Engineer: The target is GlnR, an HTH-type transcriptional regulator from Actinomycetes, possibly just one domain of it. Its sequence is: MRPLDPARGVYGISVAADLVGMSVQRLRWYESQELLDPERTAGGTRRYSEDDLYRLRRIDELLEAGLNLAGIAMVLHLQDENQDLHHQLRQQEREDRESTDENGRKRG

The starting nanobody is: QVQLQESGGGLVQAGGSLRLSCAASGRTDILIYVGWFRQAPGKEREFVTAIRVSDDTTNYADSVKGRFTISRDNAKNTAYLQMNSLKPEDTAVYYCAGITGVARSRPEFYSYWGQGTQVTVSS

How does it sit on the target?

Analyst: Every structure and outcome here is a computed prediction, with no lab measurement behind it. Numbering runs sequentially along each chain, without an antibody scheme.

The nanobody spans an acidic loop and a nearby helical surface. At the loop, target D37 is met by binder Y33 in CDR1, R52 in CDR2, and V102 and R104 in CDR3. V102 also touches target L35, while R104 and S105 engage target E34. On the helical side, CDR3's F109 lies against target A73, M74 and H77, and S111 hydrogen-bonds to target E81.

Engineer: Binder Y33 packs against target D37 and hydrogen-bonds to it. What does Y33F do?

Analyst: Predicted binding is essentially unchanged. Phenylalanine keeps the packing and gives up the hydrogen bond, which suggests the hydroxyl adds little. The baseline, meaning the best design so far, keeps its tyrosine.

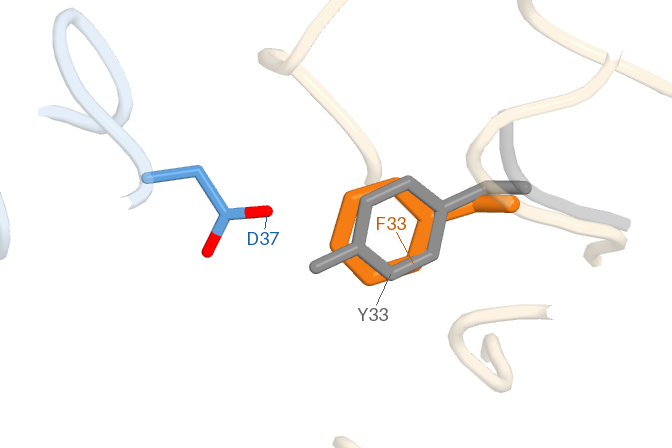
Y33F beside target D37, with the old side chain in gray, the new one in orange and the target's residues in blue. In every panel, a dashed line is a polar contact in that particular model; only those that persist from model to model count as bonds in the text.

Engineer: What about Y33L/R52Y/F109D? Y33 contacts target D37, R52 forms a salt bridge with it, and F109 rests on target A73, M74 and H77.

Analyst: The complex is predicted to be greatly destabilized, and no reliable binding position emerges. The variant removes two aromatic rings and a positive charge, and adds a carboxylate facing a partly nonpolar patch. Any of these could hurt, and their effects can't be separated.

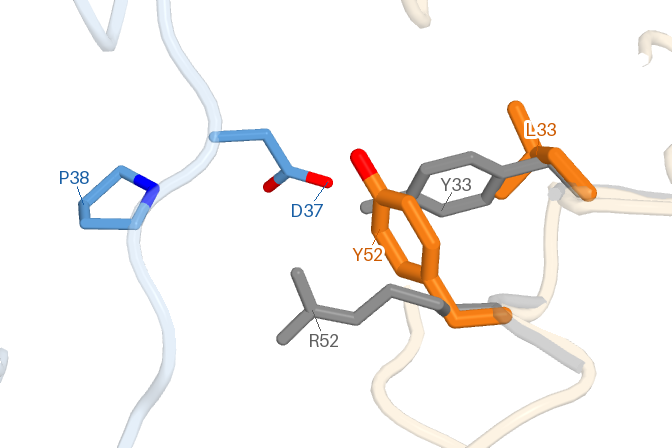
R52Y and Y33L near target D37 and P38, with the variant overlaid on the earlier design's pose.

Engineer: Take F109V alone, replacing the ring that covers target A73, M74 and H77.

Analyst: Computed binding goes down. Valine still touches M74 and H77, and there is a backbone hydrogen bond to H77, but A73 is lost. The side chain is probably too short to cover the patch.

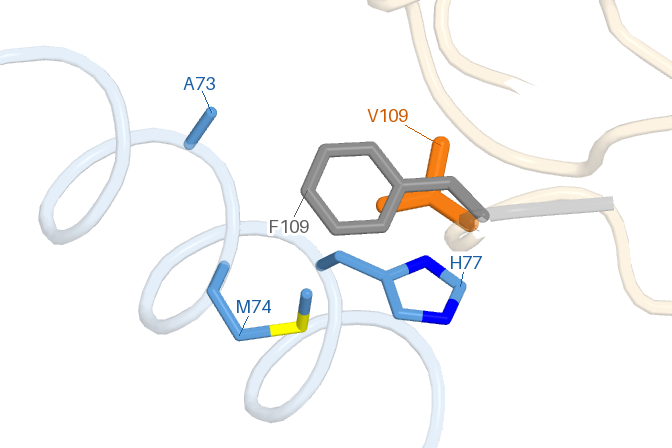
F109V with target A73, M74 and H77.

Engineer: And F109A, facing those same target residues?

Analyst: The modelled interface deteriorates sharply, leaving the nanobody's placement uncertain. A methyl group offers much less nonpolar surface than even valine, so this patch appears to be an anchor that needs filling.

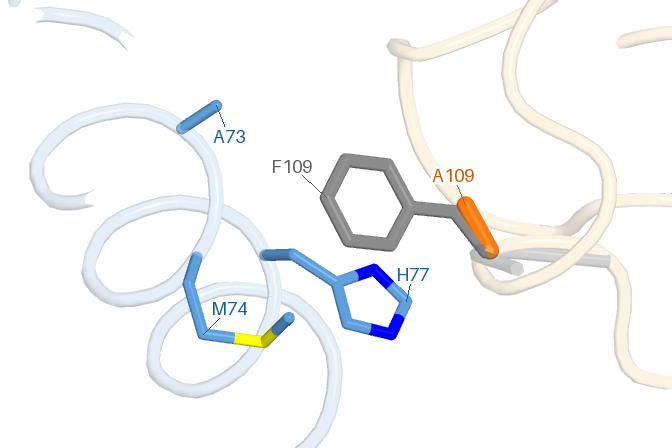
F109A by target A73, M74 and H77, with the variant superimposed on the earlier design's pose.

Engineer: F109W puts a larger ring system against that patch. How does it fare?

Analyst: It is expected to be a weaker binder. Tryptophan reaches target A73 and H77 but loses M74. Shape seems to matter along with size, since valine and tryptophan each miss a part of the surface that phenylalanine covers.

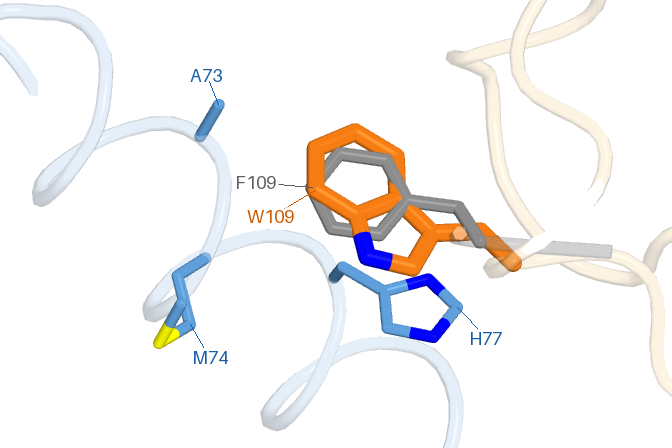
F109W alongside target A73, M74 and H77.

Engineer: Binder T100, in CDR3, has no consistent contact with the target. What happens with T100V?

Analyst: Predicted binding is improved, and this becomes the baseline. Valine packs against target E81, and binder I30 gains contact with target D84. Swapping a hydroxyl for a methyl keeps the branched shape and may let the loops settle closer to the helix. Even an acidic residue like glutamate has methylene groups to pack against.

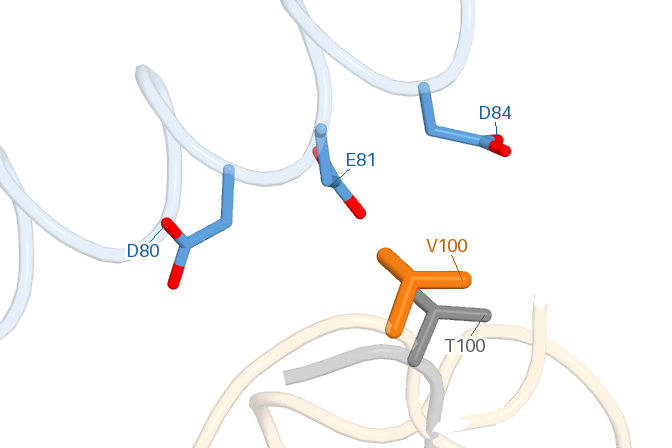
T100V near target D80, E81 and D84.

Engineer: With V100 in place, what does Y33N do to the ring and hydrogen bond at target D37?

Analyst: Computed binding drops steeply. Asparagine only grazes D37, and binder R104 loses its packing and salt bridge with target E34. Since phenylalanine is tolerated here, the ring is probably what counts, both for its own contact and for keeping neighboring contacts in place.

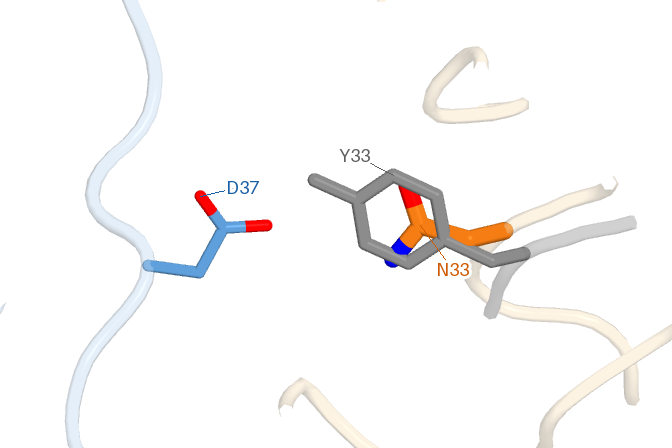
Y33N next to target D37.

Engineer: Binder R104 forms salt bridges with target E34 and D37, and also meets E34 through packing and a backbone hydrogen bond. What about R104G?

Analyst: That is predicted to destabilize the complex severely, with no dependable pose left. Glycine removes a long, positively charged side chain from between two carboxylates, and it may also make CDR3 more flexible.

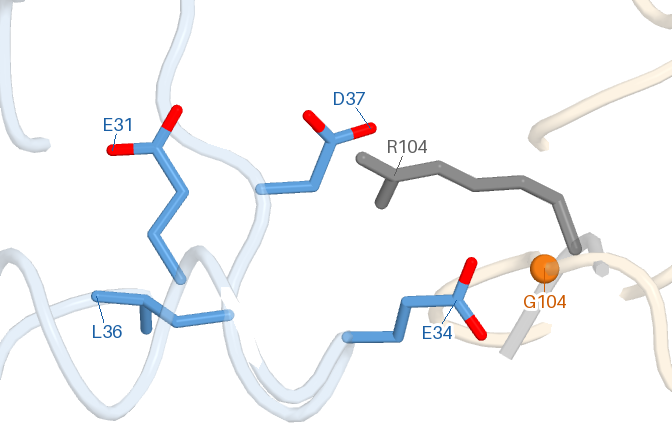
R104G with target E31, E34, L36 and D37.

Engineer: Binder R106, also in CDR3, only brushes target E34. How does R106S come out?

Analyst: Predicted binding is greatly reduced, and the nanobody has no well-defined placement. So faint a contact doesn't explain that. Arginine might support the shape of CDR3 or supply useful charge near an acidic surface.

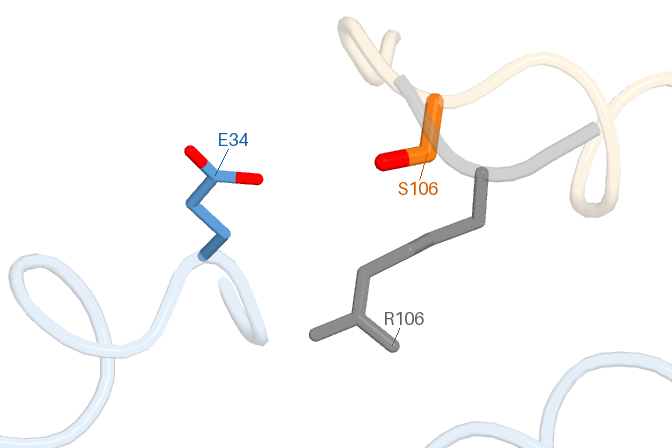
R106S near target E34.

Engineer: Consider Y33E/R106K/Y112H. Y33 sits on target D37, R106 skims target E34, and CDR3's Y112 makes no lasting target contact.

Analyst: This is expected to be a far weaker binder, and its pose is unresolved. Glutamate at 33 would replace the ring with a negative charge beside D37, a plausible problem. With three mutations together, though, we can't tell whether K106 or H112 is tolerated.

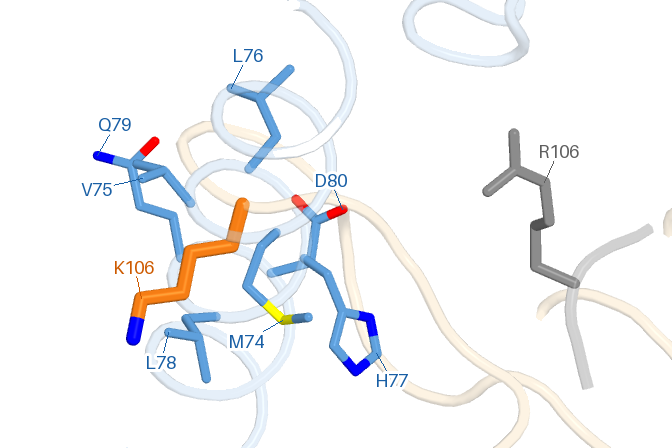
R106K with target residues M74 through D80, the variant being placed on the earlier design's pose.

Engineer: What about Y112K by itself, where the tyrosine has no stable partner on the target?

Analyst: The modelled interface deteriorates badly, with no trustworthy pose. Direct contacts don't account for it. The aromatic ring may help support CDR3, and a positive charge evidently doesn't help everywhere near this acidic target.

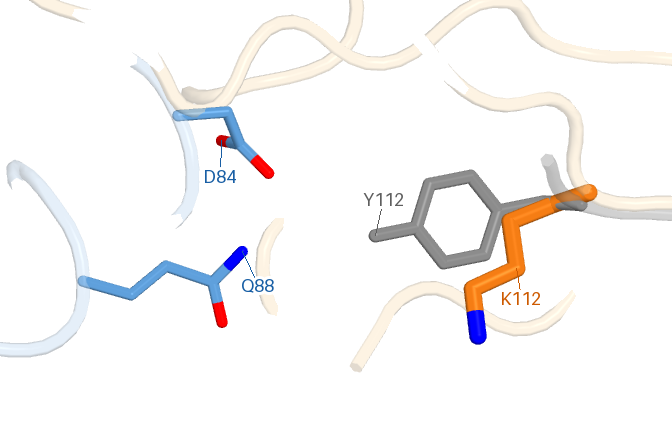
Y112K near target D84 and Q88, with the variant overlaid on the earlier design's pose.

Engineer: Binder I32, in CDR1, has no regular contact with the target. What does I32Y do?

Analyst: It is predicted to stabilize the complex and joins V100 in the baseline. Tyrosine packs against target D37 and hydrogen-bonds to both its side chain and its backbone. The likely gain comes from a longer side chain with a polar tip, which reaches a residue the nanobody already surrounds.

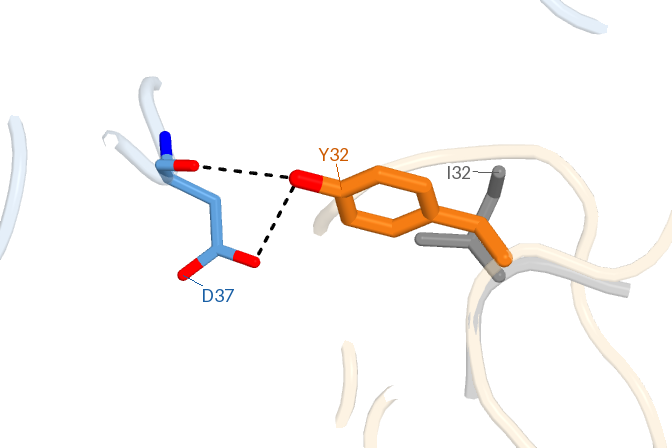
I32Y beside target D37.

Engineer: On that baseline, F109 still lies on target A73, M74 and H77. What about F109S?

Analyst: Computed binding goes down heavily, and no convincing pose remains. Serine is small and polar, so it presumably leaves the patch uncovered, much as alanine does.

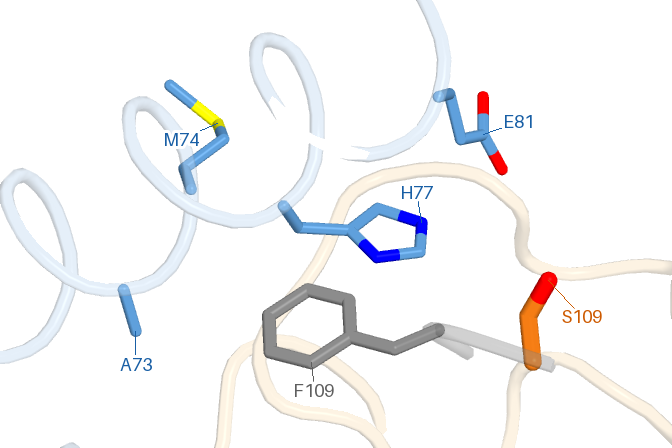
F109S with target A73, M74, H77 and E81.

Engineer: Take V100R/V102F/F109A. In the baseline, V100 touches target E81 and D84, V102 touches target L35, D37 and R55, and F109 covers its usual patch.

Analyst: Predicted binding is much reduced. R100 packs on D84 and forms a salt bridge with it, while F102 contacts target L36, D37 and R55. A109 hardly reaches target H77, and binder S111 loses its hydrogen bond to target E81. F109A alone is very damaging on the starting design, so it could explain the drop, leaving the other mutations' effects unknown.

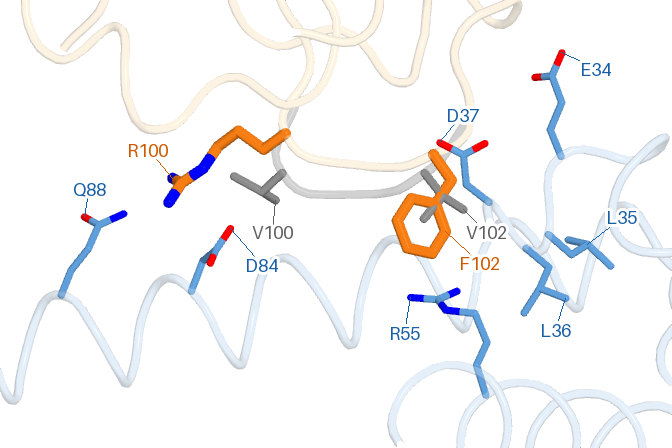
V102F and V100R with target E34, L35, L36, D37, R55, D84 and Q88.

Engineer: How about I30S/S54R/Y112F? I30 in CDR1 packs on target D84, S54 in CDR2 has no persistent contact, and Y112 now lightly touches target D84 and Q88.

Analyst: The modelled interface improves, and all three mutations enter the baseline. S30 hydrogen-bonds to D84. R54 forms salt bridges with target D5 and E39 and packs on target A7, while F112 keeps an aromatic ring without holding a target contact. There are possible costs, as R54 lies near the positive target R8, and binder D55 comes close to the negative E39. The new polar contacts plausibly outweigh those repulsions, but no single mutation can take the credit.

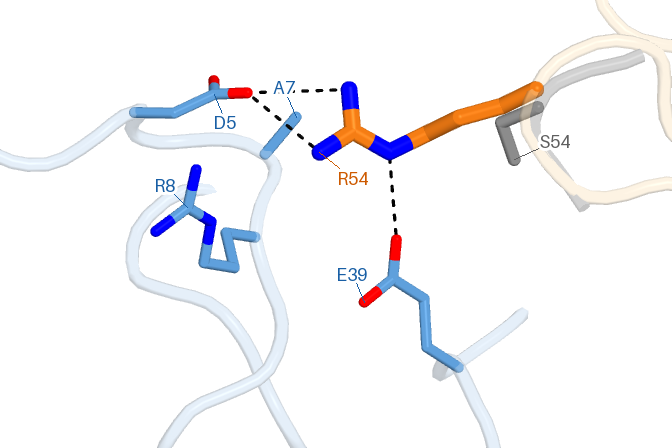
S54R among target D5, A7, R8 and E39.

Engineer: Binder R27, in CDR1, hydrogen-bonds to target Q91. What does R27F do?

Analyst: Computed binding stays about level. Phenylalanine packs on target Q88 instead, apparently trading one peripheral contact for another of similar value. The baseline keeps R27.

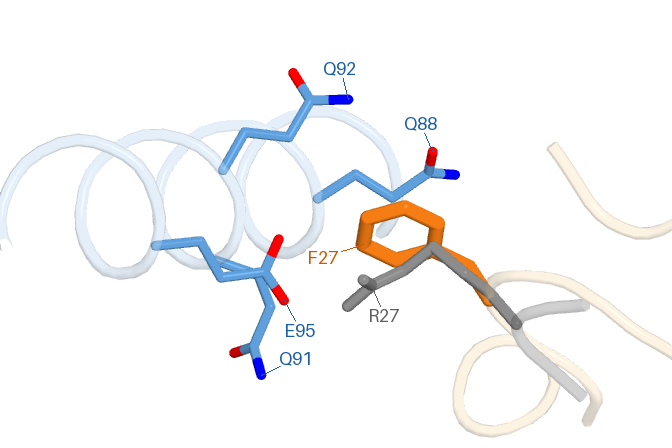
R27F near target Q88, Q91, Q92 and E95.

Engineer: Which design comes out best overall?

Analyst: The one carrying I30S/I32Y/S54R/T100V/Y112F. It is expected to be a much stronger binder than the start, and its interface is predicted with confidence. Its sequence is: QVQLQESGGGLVQAGGSLRLSCAASGRTDSLYYVGWFRQAPGKEREFVTAIRVRDDTTNYADSVKGRFTISRDNAKNTAYLQMNSLKPEDTAVYYCAGIVGVARSRPEFYSFWGQGTQVTVSS

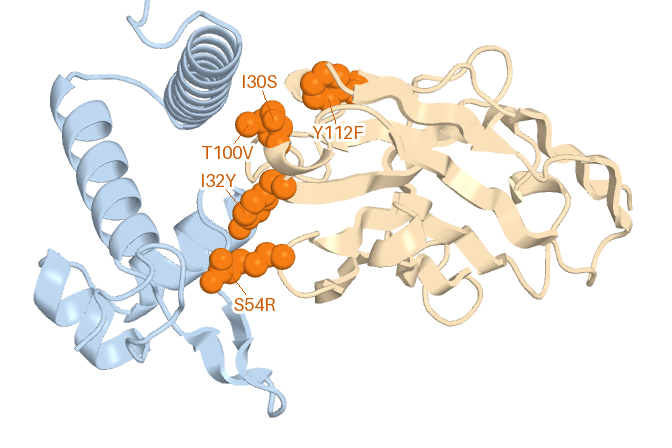
The whole final complex, with the target in pale blue, the binder in pale orange and the side chains that differ from the start as orange spheres.

Engineer: So what does this target want from a binder?

Analyst: The predictions favor holding both the acidic loop and the helical patch. Around target D37, they favor tyrosine at binder 32, an aromatic ring at 33 and arginine at 104. R52, V102 and S105 complete the contacts with that loop, though none is changed alone. On target A73, M74 and H77, phenylalanine at binder 109 does better than every replacement tried.

Valine is favored at binder 100, where it ends up against target D80 and D84. S30 at target D84 and R54 at target D5 and E39 are favored as a package with F112. Position 27 accepts either arginine or phenylalanine.

The predictions argue against shrinking or enlarging F109, putting a small polar residue at 33, or removing the R104 side chain. They also favor keeping arginine at 106 and an aromatic ring at 112, since residues that scarcely touch the target can still matter greatly to computed binding.